The target is a GyrI-like domain-containing protein from Chloroflexota, possibly a single domain of it. Its binding site combines hydrophobic side chains from helices, strands and loops with several lysines and arginines.

Target: MPTTTTAPRVEARPTQPTLGIRVRTPMKGMAQAVRALEDELFNWLDAHGIEATGPRLLRYHVIDMRGAMDIESCVPVATHHPGDGRVTPGELPAGRYAYLVYRGAGVAGNKVLVDWIKSNGSEWDAWDDPAGHAFACRYETYLTDPAVEPRKTRWDIEVAIRLIDGAALGR

Starting 65-residue minibinder: QLTEFQKKMRRLFRALMDDDYDAVDEYFDDDDDENEDIDDFLAKFMFLAFDNGDGDEVEDFIDSL

Predicted structure:
Amino acid sequence: MPTTTTAPRVEARPTQPTLGIRVRTPMKGMAQAVRALEDELFNWLDAHGIEATGPRLLRYHVIDMRGAMDIESCVPVATHHPGDGRVTPGELPAGRYAYLVYRGAGVAGNKVLVDWIKSNGSEWDAWDDPAGHAFACRYETYLTDPAVEPRKTRWDIEVAIRLIDGAALGR
Amino acid sequence: QLTEFQKKMRRLFRALMDDDYDAVDEYFDDDDDENEDIDDFLAKFMFLAFDNGDGDEVEDFIDSL
């Protein structure tokens, strides 16, 4: 089934409070790790009577092919909540985001967005850190309920990357 | 000698670098879908690492699996 994407776009987004579980994990086994984190987070939210205000997110904090990937399974929430140390409060920072929605191969959807950002002379808000390549905010939003559609290649997934302030488009 | 998984990942990586999205879609158009989610997560994160590193690092990583 061919991968489809919406046209890449840029929009300003406000600060979004989150609750999440952030871990460092090797690339090998990451799919199972992410599913386990999602289950843990939703069980915790249910046990504490906290309602997410949108679909679950996967946030990429630091990408290090040779070491641990620093990722966070999280959900948007209406207001700040202190968590319990394992589940921690966070924020998707306000700023301009480049984004698209894809269905199909996630690697293809991510590459389309990244190539589009580069072709427009824009830069995402990221830096080299001793732990790897760190992002101010790069995340996916899983728009399709896996209970309704278990096949990930049929999910609608949004990928969004925060741009450097004042980044130009159309160059 | 490369495992079958390593061979698949190398082909996928080359398809991505060539912008051959038909070949990428064929990789994930297999009727056996039990490992598609795992392959997609791994391929996505390898691409993220490659975009911020170089292709030799990705190939070395694939060989280490």
């Amino acid at each position: 089934m061919p991968t489809t994407t919406t046209a890449p776009r840029v929009e300003a987004r406000p600060t979004q409070p989150t609750l999440g579980i952030r871990v460092r994990t090797p690339m090998k086994g990451m799919a199972q790790a992410v599913r386990a984190l999602e289950d843990e987070l939703f069980n915790w939210l249910d046990a504490h009577g906290i309602e997410a205000t949108g679909p679950r997110l996967l946030r990429y904090h630091v990408i290090d092919m040779r070491g641990a990937m620093d990722i966070e399974s999280c959900v948007p929430v209406a207001t700040h909540h202190p968590g319990d140390g394992r589940v921690t409060p966070g924020e998707l920072p306000a700023g301009r985001y480049a984004y698209l929605v894809y269905r199909g191969a996630g690697v293809a959807g991510n590459k389309v967005l990244v190539d589009w950002i580069k072709s427009n002379g824009s830069e995402w808000d990221a830096w080299d850190d001793p732990a790897g390549h760190a992002f101010a905010c790069r995340y996916e939003t899983y728009l399709t309920d896996p209970a309704v559609e278990p096949r990930k290649t049929r999910w609608d997934i949004e990928v969004a990357i925060r741009l450097i302030d004042g980044a130009a488009l159309g160059r | 000698q490369l495992t079958e998984f390593q061979k698949k990942m190398r082909r996928l990586f080359r398809a991505l670098m060539d912008d051959d999205y038909d070949a990428v879609d064929e990789y994930f158009d297999d009727d056996d879908d039990e490992n598609e989610d795992i392959d997609d997560f791994l391929a996505k994160f390898m691409f993220l690492a490659f975009d911020n590193g170089d292709g030799d690092e990705v190939e070395d990583f694939i060989d280490s699996l």

All structures and binding outcomes here were computed, and none was measured in an experiment.

At the start, the binder's helix 3 made most of the contacts. Its F41 and F45 lay against a target patch including M27, V34, L58 and Y60, and its F47 against target V107, N110, K111 and V114. Each mutant was built from, and compared with, the best design up to that point, called the working design.

E36P+F47W ranked far worse. The binder's E36 had only grazed target T153, while F47 had been well packed, and the mutant gave no reliable pose. Proline may have disrupted helix 3, or tryptophan may have been too bulky, but the two effects could not be separated.

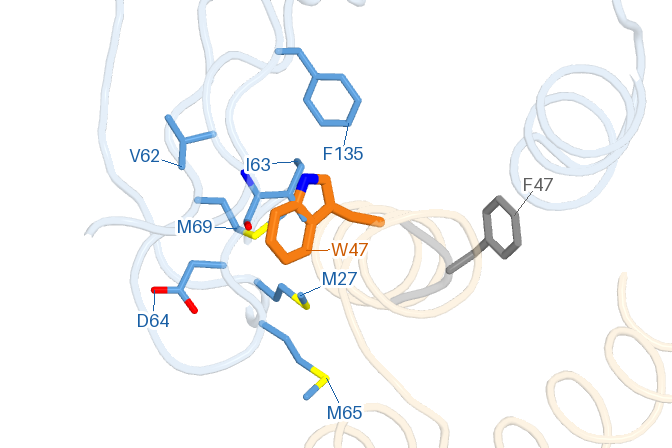
F47W with the mutant laid onto the earlier pose, near target M27, I63, M65 and F135; the old side chain is gray, the new one orange and target residues blue. Only one of the repeated predictions is pictured each time, with dashes for its possible hydrogen bonds; a bond that most other predictions lack is treated as absent in the text.

With D33L, predicted binding was reduced. The helix 3 aspartate had no stable partner, whereas leucine reached target G104, A105 and T153. The binder shifted, however, and its D40 lost a hydrogen bond to the target's G106 backbone while F41 left target A31 and K152. The new packing apparently did not repay the displacement.

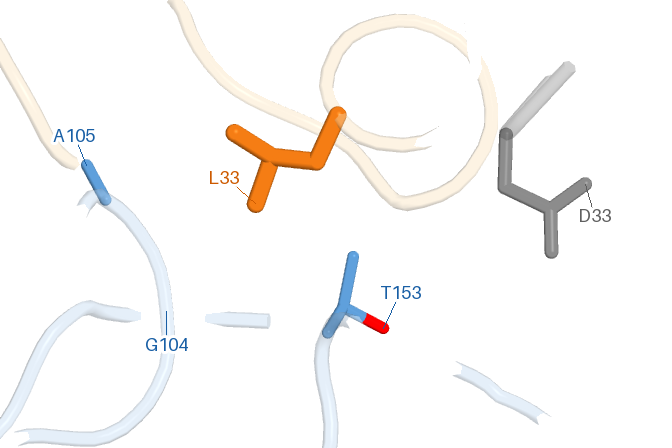
D33L with the old binder laid onto the new pose, beside target G104, A105 and T153.

D37E+L65Y improved predicted binding and became the working design. In helix 3, E37 kept the contact with target K152, though this model lacked the aspartate's salt bridge to target R35. At the binder's C-terminus, tyrosine packed against target K28, which leucine had hardly reached. An aromatic ring suits the aliphatic stem of lysine, but neither mutation was tested alone.

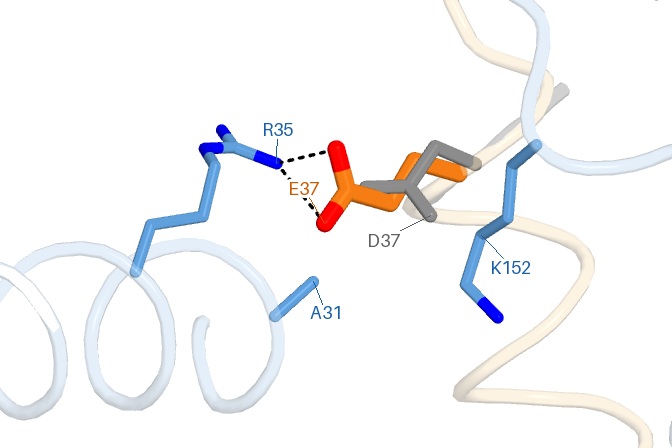
D37E with target A31, R35 and K152.

V24T+E37R+F47V brought a large predicted loss. No dependable pose emerged, so only the old contacts offered clues. The binder's V24 had been marginal, E37 had rested on target K152, and F47 on target V107 and K111. Arginine may have been repelled by that basic neighborhood, and valine would have offered much less surface than phenylalanine.

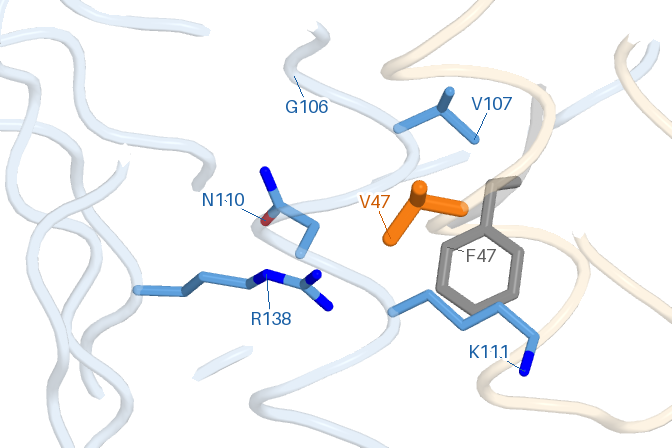
F47V with target V107, N110, K111 and R138.

For D19E+E37Q+F61H, the modelled interaction got much weaker. The binder's loop residue 19 kept its salt bridge to target K111, but neutral Q37 lost contact with the target. In helix 4, histidine gave up phenylalanine's packing on target M27 and K28, instead touching target M65 and R66 and hydrogen bonding to the M65 backbone. The pose shifted, plausibly because both a charge and a hydrophobic contact were gone.

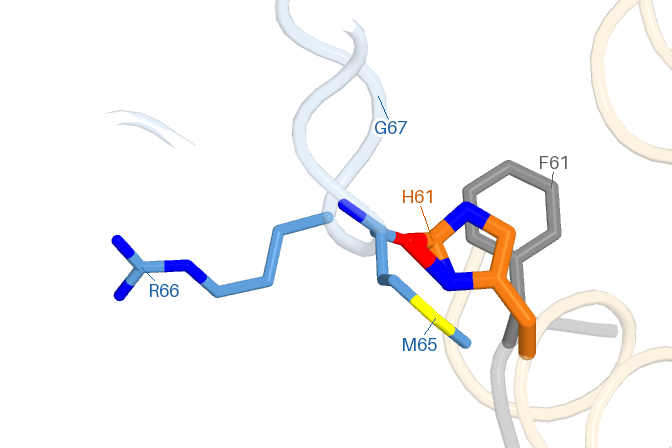
F61H with the old binder laid onto the new pose, beside target M65, R66 and G67.

D60F+Y65R was predicted to destabilize the complex severely. The binder's D60, in helix 4, had formed a salt bridge with target R66, and Y65 had covered target K28. The mutant could not be placed with confidence. Removing an acid and adding a base probably both suited these positive partners poorly.

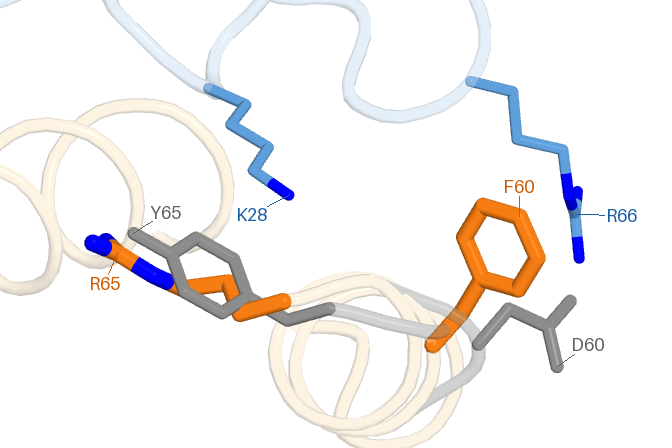
Y65R and D60F with the mutant laid onto the earlier pose, near target K28 and R66.

L16I gave a predicted gain and was carried forward. In helix 1, leucine had touched target V107 and K111, while isoleucine touched only V107. The binder's Y21 now packed against both, and D19 no longer sat close to the like charge of target D115. The benefit may therefore have come from how the neighbors settled around the branched side chain.

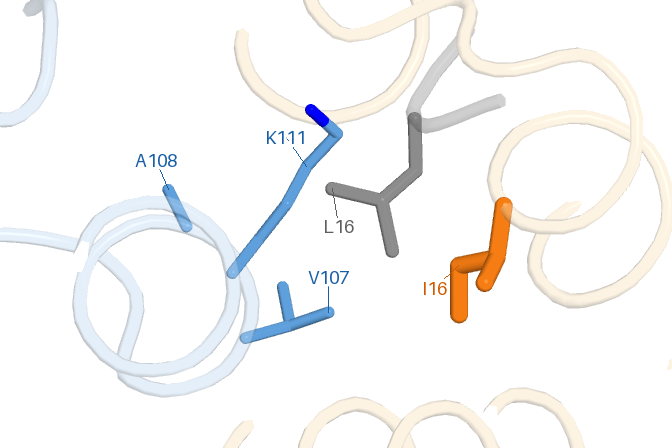
L16I with target V107, A108 and K111.

D33E+N52K ranked worse. In the working design, the binder's D33 now formed a salt bridge with target R151, which glutamate did not keep. At the far end of helix 3, N52 had hydrogen bonded to target D128 and H133, whereas lysine made only a salt bridge to D128. That new charge pair evidently did not offset the losses, which included the binder's Y21 leaving target V107 and K111.

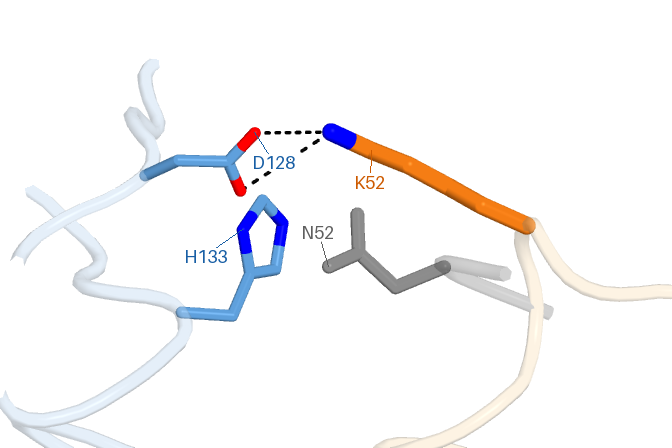
N52K with target D128 and H133.

Predicted binding fell sharply with E36A+A43G+E57V. Alanine removed the binder's E36 salt bridge to target R151 and hydrogen bond to T153. Glycine lost A43's packing on target V107, although its backbone bonded to target R138 in a shifted pose. Valine erased E57's links to target M65 and R66. Any of these could have mattered, and glycine also tends to loosen helices.

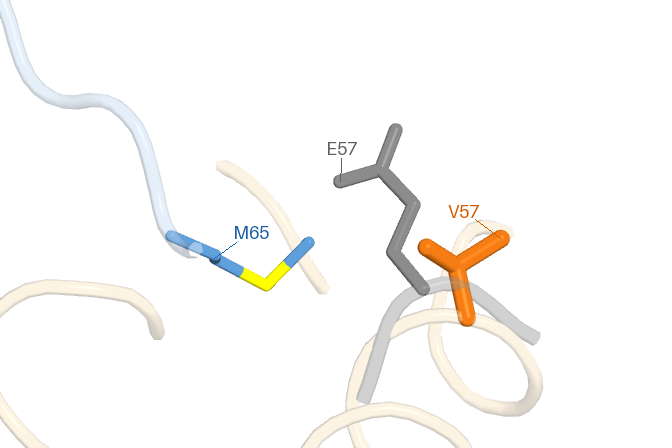
E57V with the old binder laid onto the new pose, beside target M65.

Y21H on its own caused a large predicted loss. The tyrosine in helix 2 had spanned target V107, A108 and K111, and histidine held none of them. Its smaller, more polar ring was probably a poor cover for this largely aliphatic surface.

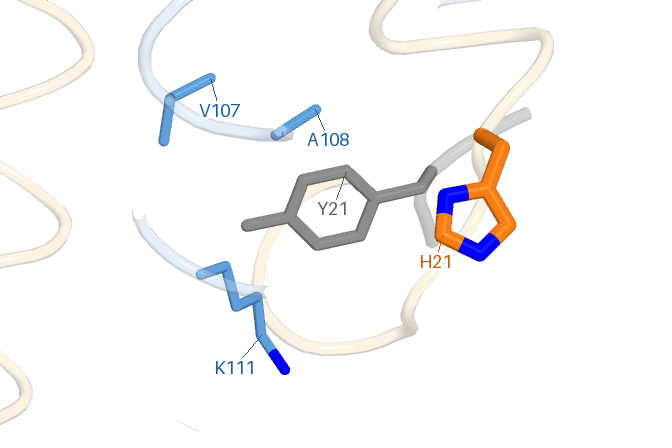
Y21H with target V107, A108 and K111.

V24L+F28I+D29E, all in helix 2, ranked far worse. Leucine packed more fully on target V107 and isoleucine kept the contact with target A105, but glutamate lost the hydrogen bond to the target's M1 backbone. The pose moved, and the binder's Y21 came off target V107 and K111. Reshaping this helix face may have displaced the tyrosine, though no single mutation could be blamed.

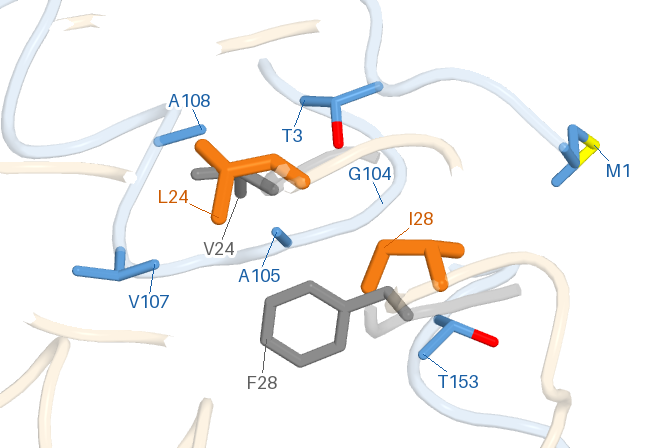
F28I and V24L with the old binder laid onto the new pose, near target G104, A105, V107 and A108.

L42T made the modelled interaction much weaker. Leucine in helix 3 had packed against target M27, which threonine scarcely reached. A short polar side chain likely matched methionine poorly, and threonine is also less comfortable in a helix. The binder's Y21 and E36 lost contacts as well.

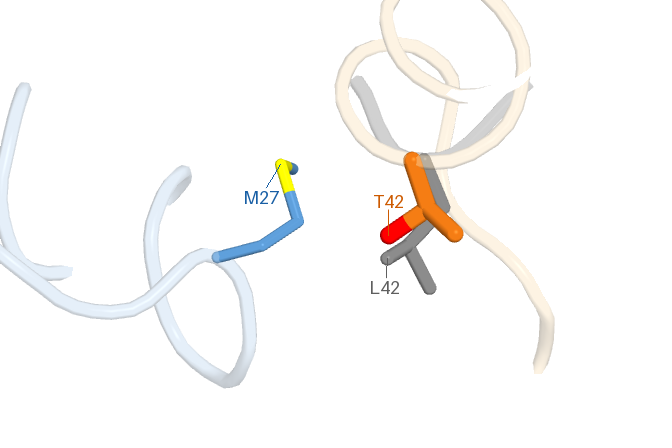
L42T with target M27.

D33E alone greatly reduced predicted binding. The binder again lost its salt bridge to target R151 despite keeping the charge, suggesting that aspartate's shorter reach suited this position. The contacts did not explain why the loss was larger than with D33E+N52K.

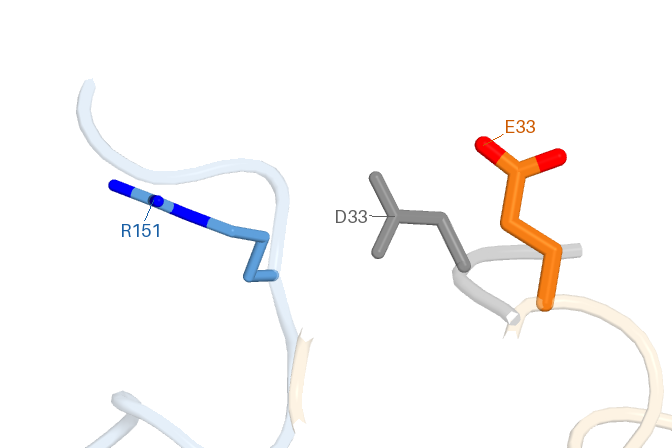
D33E with target R151.

E37K was predicted to destabilize the complex strongly. By this stage, the binder's E37 formed a salt bridge with target R35 as well as packing on K152. Lysine made no lasting contact, and the pose shifted. Repulsion was a likely contributor, and the earlier arginine and glutamine mutants also fitted a preference for an acid here.

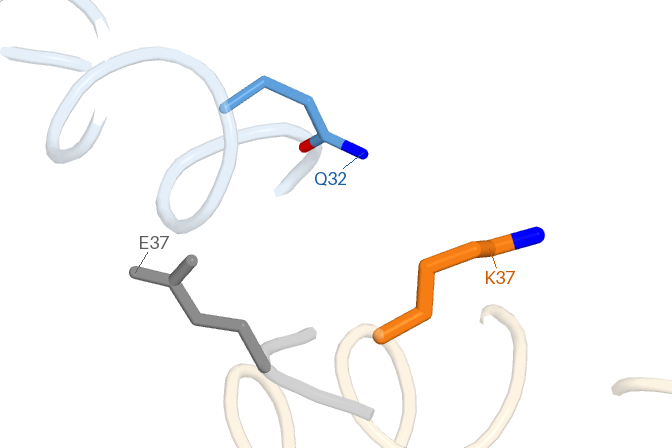
E37K with the old binder laid onto the new pose, beside target Q32.

E37W+K44S+F47W led to a predicted loss. The binder adopted a different pose, with W37 on target M27 and K28 instead of R35 and K152. Serine gave up K44's salt bridge to target E140 and hydrogen bond to Y60, contacting target M65 and R138 instead. W47 packed extensively, reaching target V114, W124 and F135, but that burial apparently did not compensate for the lost arrangement.

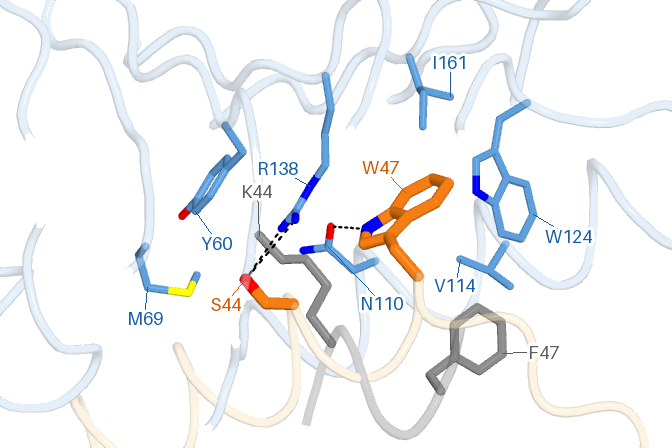
F47W and K44S with the old binder laid onto the new pose, among target Y60, N110, V114, W124 and R138.

D29E+D31Q+D39L ranked better and became the working design. The binder's E29 kept the hydrogen bond to the target's M1 backbone and added packing on that residue, unlike in the earlier helix 2 mutant. Q31, in a loop, only brushed target R151, and L39, in helix 3, had no steady partner, like the aspartates they replaced. Thinning a dense run of negative charge or firming up helix 3 may have helped, but the contacts explained little.

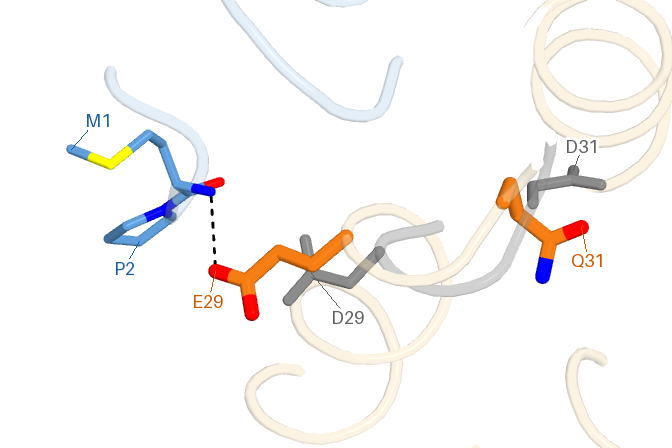
D29E and D31Q with target M1 and P2.

That mutant was the best overall, carrying L16I+D29E+D31Q+D37E+D39L+L65Y. It ranked far better than the starting design, and its predicted interface was confident.

Final design: QLTEFQKKMRRLFRAIMDDDYDAVDEYFEDQDDENEEILDFLAKFMFLAFDNGDGDEVEDFIDSY

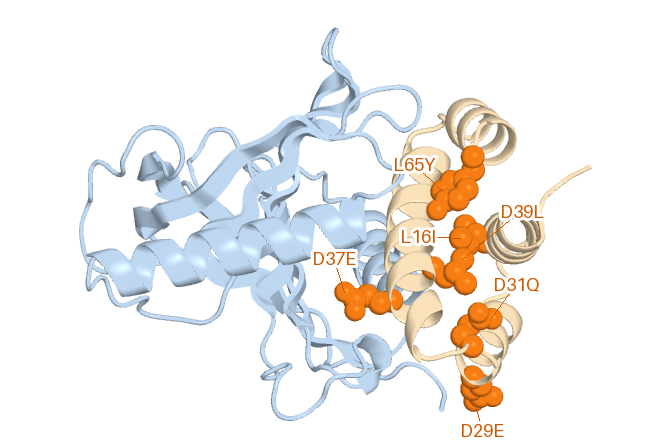
The whole final complex, with the target pale blue, the binder pale orange and side chains that differ from the start as orange spheres.

The predictions favored a hydrophobic face on the binder's helix 3, with F41, L42 and F45 on the target patch around M27, M30 and V34, and F47 beside target V107 and V114. The binder's I16 and Y21 extended coverage of target V107, while F61 and Y65 lay on target K28. Around these, the preferred designs paired binder acids with target bases: D33 and E36 with R151, E37 with R35, D40 with K152, and D60 with R66. The binder's K44 supplied the opposite charge for target E140.

Single mutations gave the firmest guidance, favoring isoleucine at binder position 16, tyrosine at 21, aspartate at 33, an acid at 37 and leucine at 42. The models disfavored positive charge facing the target's basic residues, smaller polar replacements at packing positions, and extra hydrophobic contacts that came with a displaced pose.